User: The target is fungal ribosomal protein S8: MSLVNLGHFCSHLQNASRSRLSITSIMPSKLHLGIALALQDQGFISSVTRGDTAGPDAEETPTTRENIARRRLWLSLKYHDNEPVLSGMKLVSKPTKRVHMGVRGLENLAAGKQHDFVQSLGAGEIMLLSTDRGVILEARQAIEMRIGGLLLCRVR

The starting design is a 63-residue minibinder: MSEEERRRRVAELFTREFRKFMFRLAREEEAEEAANPEDSEEVKVERMFRKAHAFARSVARAV

Co-folded model of the target and the binder:
Amino acid sequence: MSLVNLGHFCSHLQNASRSRLSITSIMPSKLHLGIALALQDQGFISSVTRGDTAGPDAEETPTTRENIARRRLWLSLKYHDNEPVLSGMKLVSKPTKRVHMGVRGLENLAAGKQHDFVQSLGAGEIMLLSTDRGVILEARQAIEMRIGGLLLCRVR
Amino acid sequence: MSEEERRRRVAELFTREFRKFMFRLAREEEAEEAANPEDSEEVKVERMFRKAHAFARSVARAV
Repeated sequence: MSLVNLGHFCSHLQNASRSRLSITSIMPSKLHLGIALALQDQGFISSVTRGDTAGPDAEETPTTRENIARRRLWLSLKYHDNEPVLSGMKLVSKPTKRVHMGVRGLENLAAGKQHDFVQSLGAGEIMLLSTDRGVILEARQAIEMRIGGLLLCRVR
Repeated sequence: MSEEERRRRVAELFTREFRKFMFRLAREEEAEEAANPEDSEEVKVERMFRKAHAFARSVARAV
């Protein structure tokens, strides 16, 4: 798991939304795909597709030894009333300071309370976390499952 | 059934099933990586993406 690369991912998505791009690409990794799927599930992006550095695939294109270095994940960004649906995305855990939180802490954040110096979740804001098995969940989903994990990023 | 109602029901089912899918995806990927330790990150991503695509299609068909 590369939190440095996740930081770049967060900055990139925030910048792409602020620039009003309809689509943008990200580096393919298990972590980044998991986060992208969670963003889609939470309604921050509309789709995740495959493509290369030039754009999304026009037709199904298998990954091969010849094209693997060019393959990208493509995200479709959402806008409502001319404003980005995804307005901000910020790391919580950093390479040198990982922040783990249990269910009680997550419940506090969702209820508008600070926990362990992590600010509460605002209206429309989510927290994405990774369980010890590498599953990416939103905080409220994790509360329902009664499982905590490593806090990755906040998305608003 | 209207198109709007269909989209709403697909979205509801997707959200309800997403958590279970993500745990299943992680378990299956762990087993696959144990069996194929030389797989590149891109091979892993492609495998996971195919399953995510299949999940989305299965949800749409169930409505």

How does it sit on the target?

Expert: Every structure and binding outcome here is a prediction from a modelled interface, not a measurement. The binder lays two helices against S8. On the first, Phe14 and Phe18 meet the target helix carrying Leu37 and Asp41, Phe23 covers target Val135, Leu137 and Met145, and Arg19, Glu30 and Glu33 form salt bridges. On the second, Val45, Met48, Phe49 and Ala52 cover a patch around target Pro28, Leu33, Leu37 and Val48, while Glu46 pairs with target Arg50.

User: How do F18Q and E41A together affect the favourability of binding?

Expert: It is predicted to drop sharply. In the parent sequence, meaning the best design so far, Phe18 rests against target Leu37, Ala38 and Asp41, and Glu41 hydrogen-bonds to the backbone of target Lys30. The variant cannot be placed reliably. Losing the ring, the hydrogen bond or both could be responsible.

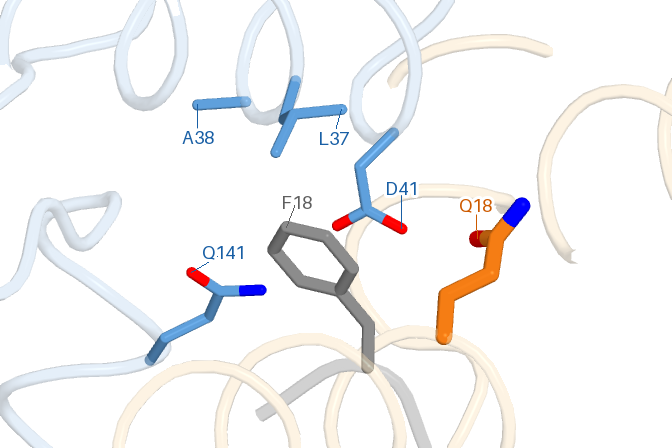
F18Q, with the old side chain gray, the new one orange, and target Leu37, Ala38, Asp41 and Gln141 blue. Here and below, any dashes link polar atoms that lie close in one sampled model; the discussion ignores those that don't recur across predictions.

User: Would a design with E42W and M48W outcompete the parent sequence?

Expert: No, it is expected to lose badly. Binder Trp42 keeps the glutamate's contact with target Ile68 and adds Thr63 and Thr64, while Trp48 meets target Lys30 and Leu33 as methionine does. Despite the added contact, one or both rings may be too bulky.

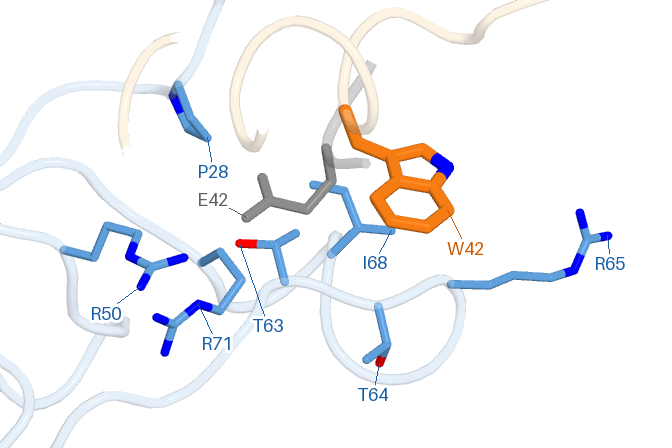
E42W beside target Thr63, Thr64, Ile68 and Arg71.

User: Does E41W leave the target bound more firmly?

Expert: No, less firmly in the prediction. Binder Glu41 touches target Ser29 and hydrogen-bonds to the Lys30 backbone, whereas tryptophan leans on target Pro28. Its ring cannot accept that hydrogen bond, which probably contributes to the loss.

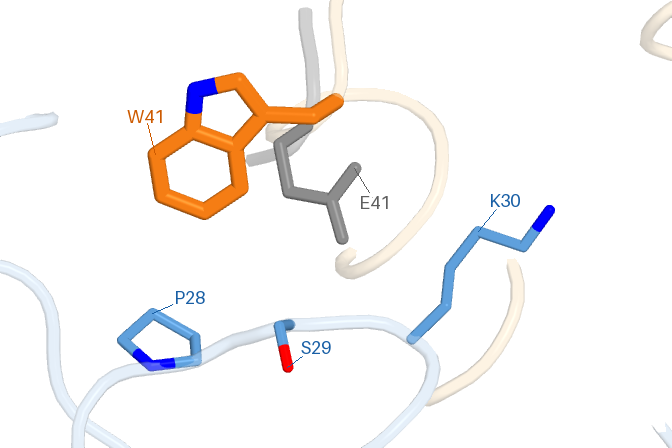
E41W with target Pro28, Ser29 and Lys30.

User: Characterise the binding outcome of M48W alone.

Expert: Impaired predicted binding. Both side chains lie against target Lys30 and Leu33, so the contacts offer no explanation, though a rigid ring may fit less well than flexible methionine. The larger drop when E42W accompanies it suggests that Trp42 adds its own cost.

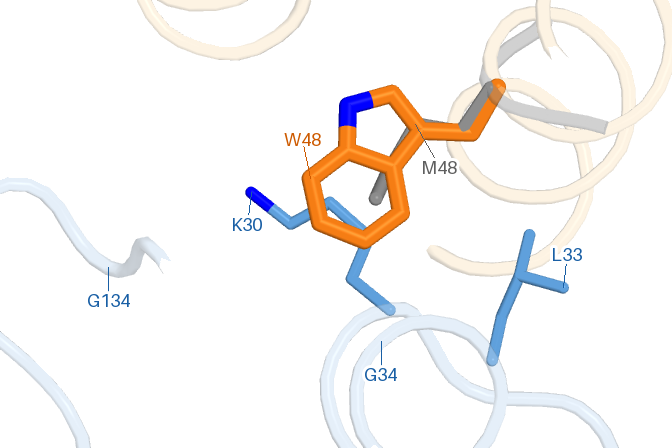
M48W near target Lys30, Leu33 and Gly34.

User: Report the expected outcome of F18V with E42V.

Expert: Likely comparable to the parent sequence, which stays. Binder Val18 loses the ring's contacts with target Leu37 and Ala38 and only grazes Asp41. Val42 keeps target Ile68 and adds Arg71, while binder Val45 gains target Lys30, Leu33 and Leu73. A loss on one helix may offset a gain on the other.

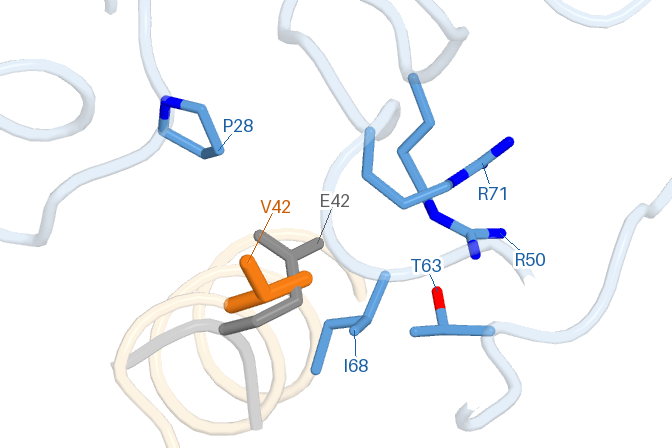
E42V among target Pro28, Thr63, Ile68 and Arg71.

User: If the M48D design were made, would it lose grip?

Expert: Yes, its modelled grip loosens. Aspartate scarcely reaches target Lys30 and Leu33, both of which methionine covers. A new salt bridge from binder Glu29 to target Lys30 apparently cannot replace that nonpolar contact.

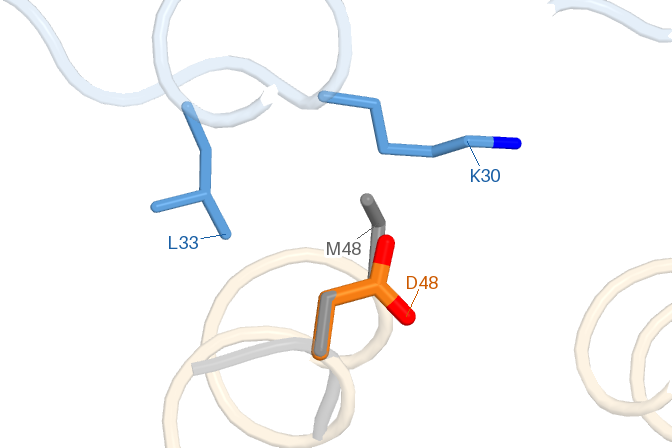
M48D facing target Lys30 and Leu33.

User: What do E29W and E46D do to the favourability of binding?

Expert: It falls steeply in the prediction. Binder Trp29 settles against target Lys30, which Glu29 only brushes, and binder Glu33 loses its salt bridge to that lysine. Asp46, a carbon shorter than glutamate, loses the links to target Arg50 and Thr63. Either disruption could account for the fall.

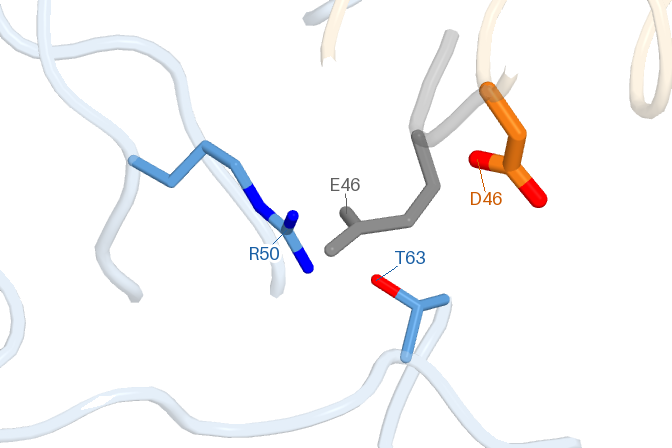
E46D with target Arg50 and Thr63.

User: Would F49L outcompete the parent sequence?

Expert: Yes, it is predicted to, and it becomes the new parent sequence. Like phenylalanine, leucine contacts target Leu33 and the strand residues Val48, Thr49 and Arg50. Binder Met22 now reaches target Leu37, and binder Val45 reaches target Leu73, so the smaller hydrophobic side chain may let the helices seat better.

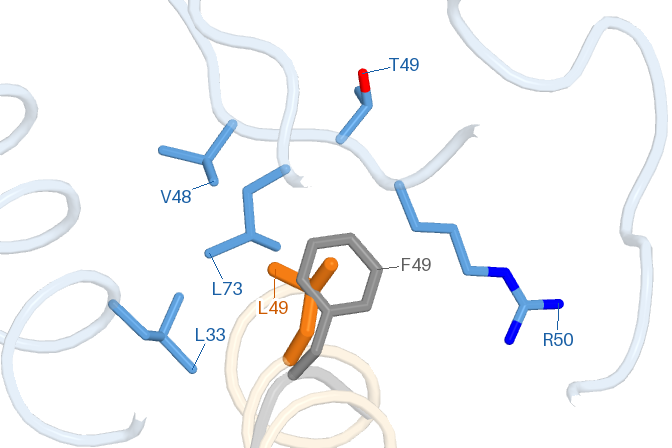
F49L among target Leu33, Val48, Thr49, Arg50 and Leu73.

User: Is the target held more firmly with L49Q?

Expert: No, far less firmly, as computed. Binder Leu49 sits against target Leu33 and Val48, but the glutamine design finds no dependable placement. The two residues are similar in size, so the likely problem is a polar amide on a greasy patch.

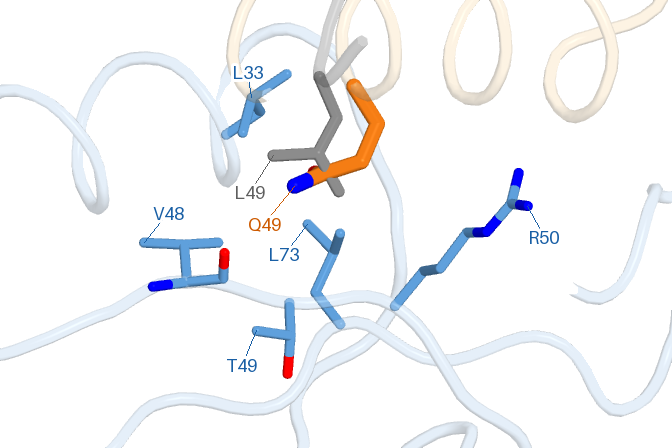
L49Q, laid onto the parent sequence's pose, with target Leu33, Val48, Thr49 and Arg50.

User: Characterise the outcome of R19H with E42V.

Expert: Improved predicted binding, and both mutations are carried forward. Binder His19 stays against target Met145 but gives up arginine's salt bridge to Glu144. Val42 adds target Arg71 to its Ile68 contact, binder Glu46 now pairs with that arginine, and binder Val45 gains target Lys30 and Leu33. This resembles the earlier Val42 design, but neither mutation is tested alone, so the credit cannot be divided.

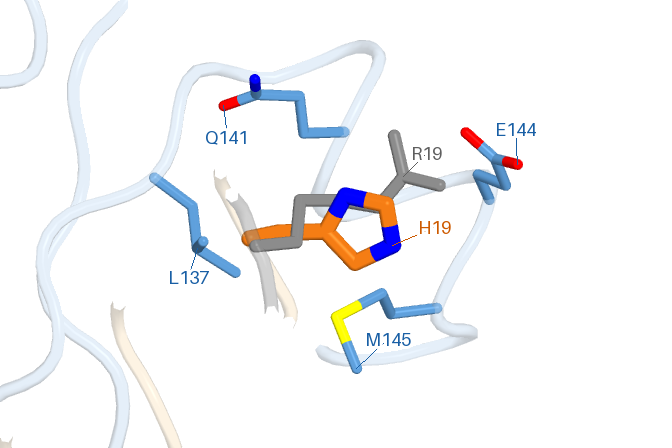
R19H beside target Leu137, Gln141, Glu144 and Met145.

User: Report the expected outcome of F14H relative to this parent sequence.

Expert: Likely improved, so His14 is kept. Phenylalanine simply rests against target Asp41, while histidine keeps that contact and adds a hydrogen bond. The backbone of binder Thr15 also gains a hydrogen bond to Asp41. A polar ring seems the better partner for this carboxylate.

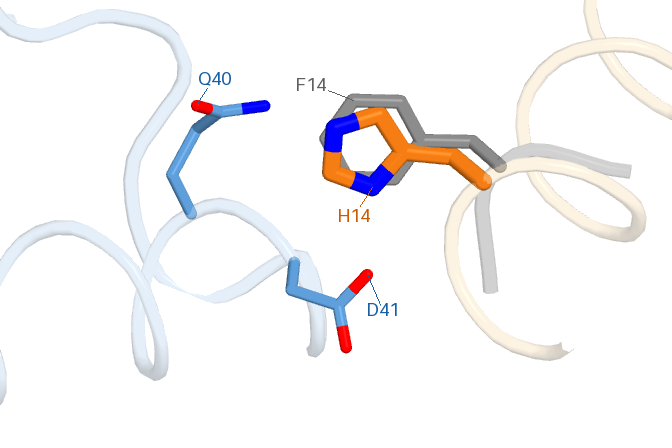
F14H next to target Gln40 and Asp41.

User: Would a V45M design lose grip on the target?

Expert: No, its predicted grip stays about the same, and valine remains. Methionine keeps valine's contacts with target Pro28, Ser29, Leu33 and Leu73, though not Lys30. The site appears to tolerate a longer hydrophobic side chain without rewarding it.

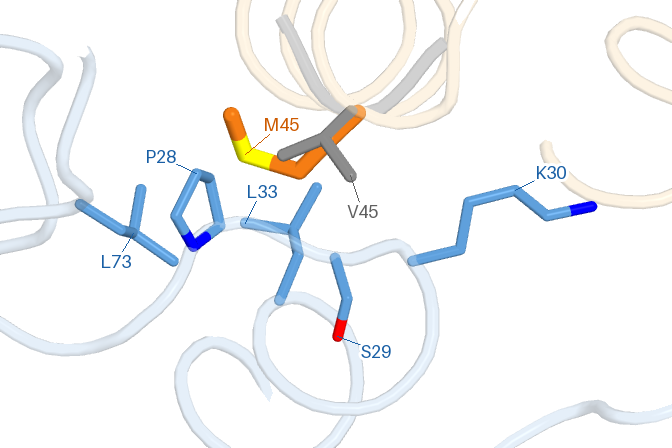
V45M among target Pro28, Ser29, Lys30, Leu33 and Leu73.

User: How is the favourability of binding affected by F18R with V45P?

Expert: It is computed to go down. Binder Arg18 forms a salt bridge with target Asp41 but loses Leu37, and binder His14 and Thr15 lose some of their contact with Asp41. Pro45 no longer reaches target Leu73, and proline can distort a helix. Either mutation may be at fault.

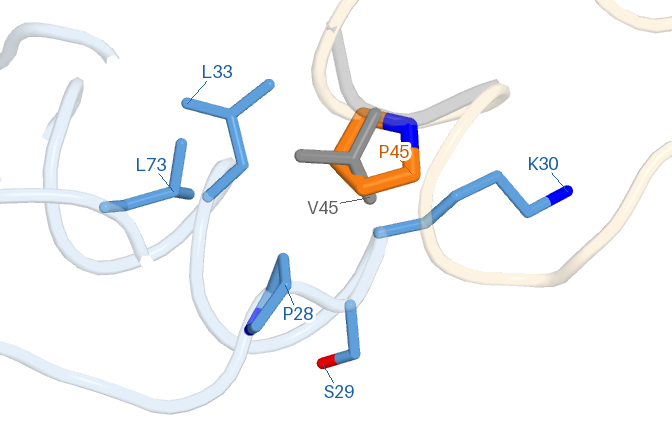
V45P with target Pro28, Ser29, Lys30, Leu33 and Leu73.

User: Would A52I outcompete the parent sequence?

Expert: No, it is predicted to lose by a wide margin. Isoleucine touches target Leu37 just as alanine does, but the binder's first helix changes its contacts: His14 and the Thr15 backbone let go of target Asp41, while His19 gains target Leu137 and Gln141. The added bulk may wedge the binder out of position.

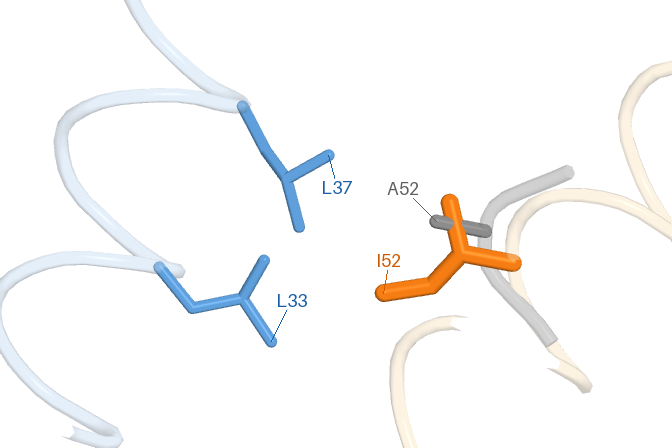
A52I facing target Leu33 and Leu37.

User: Does V42M leave the target bound more firmly?

Expert: No, about as firmly in the model, so valine stays. Methionine retains target Ile68 and Arg71 and extends to Pro28 and Thr63, but the wider reach brings no clear benefit.

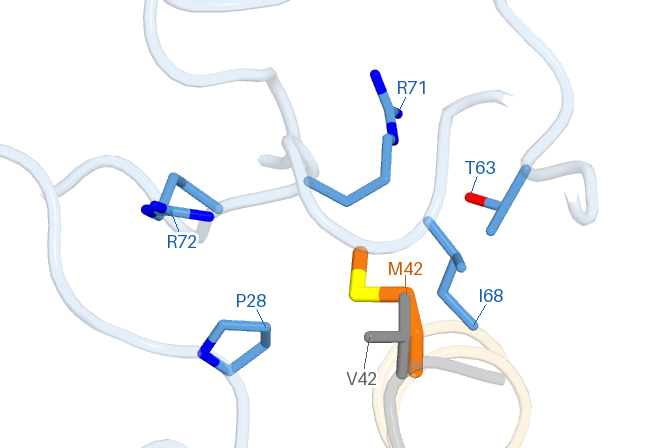
V42M among target Pro28, Thr63, Ile68 and Arg71.

User: Characterise the binding outcome of H14N.

Expert: Severely impaired predicted binding. Binder His14 lies against target Asp41 and hydrogen-bonds to it, whereas asparagine hardly reaches it, and binder Thr15 loses its hydrogen bonds there too. Polarity alone seems insufficient without the ring's reach and shape.

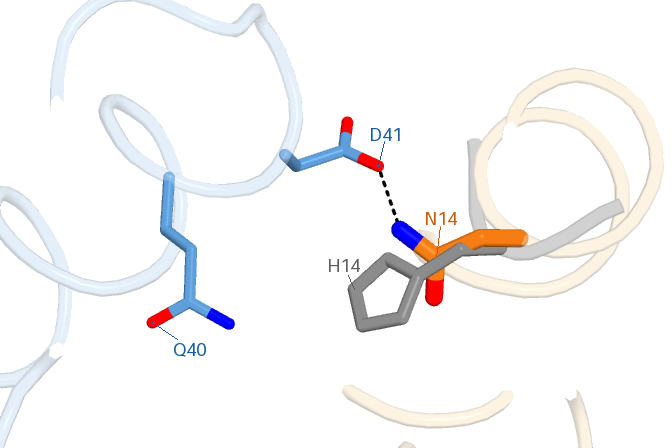
H14N beside target Gln40 and Asp41.

User: Which design ranks highest, and what does this target want from a binder?

Expert: The best design carries F14H, R19H, E42V and F49L. It is predicted to bind far better than the start, with a confidently modelled interface. Its sequence is: MSEEERRRRVAELHTREFHKFMFRLAREEEAEEAANPEDSEVVKVERMLRKAHAFARSVARAV

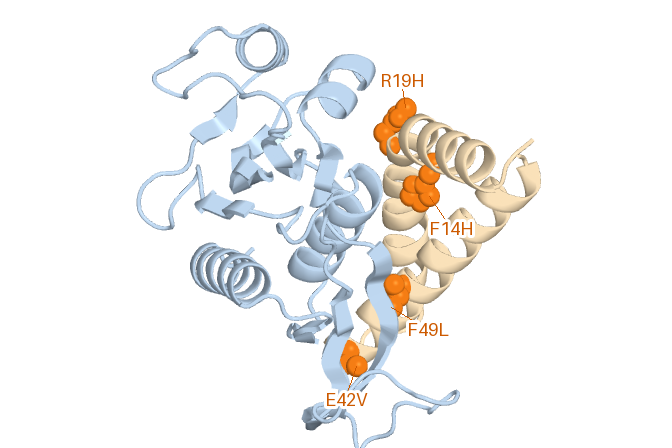
The whole final complex, with the target pale blue, the binder pale orange and the side chains that differ from the start as orange spheres.

On the binder's first helix, the predictions favour histidine at 14, over phenylalanine or asparagine, joining Thr15 in hydrogen bonds to target Asp41. Phe18 covers target Leu37 and Ala38, although its own contribution is never isolated and valine is tolerated there alongside E42V. His19 and Phe23 cover target Met145, while Glu30 and Glu33 pair with target Arg133 and Lys30.

On the second helix, they favour moderately sized hydrophobic side chains: valine or methionine at 42 and 45, methionine at 48 and leucine at 49, with a small alanine at 52. Glutamate appears to suit 41, for the backbone of target Lys30, and 46, for reaching target Arg50, Thr63 and Arg71.

They disfavour tryptophan at 41, 48 and probably 42, isoleucine at 52, and polar replacements such as Asp48 or Gln49 over the patch around target Leu33. Against this surface, side chains that fit appear to matter more than side chains that touch more residues.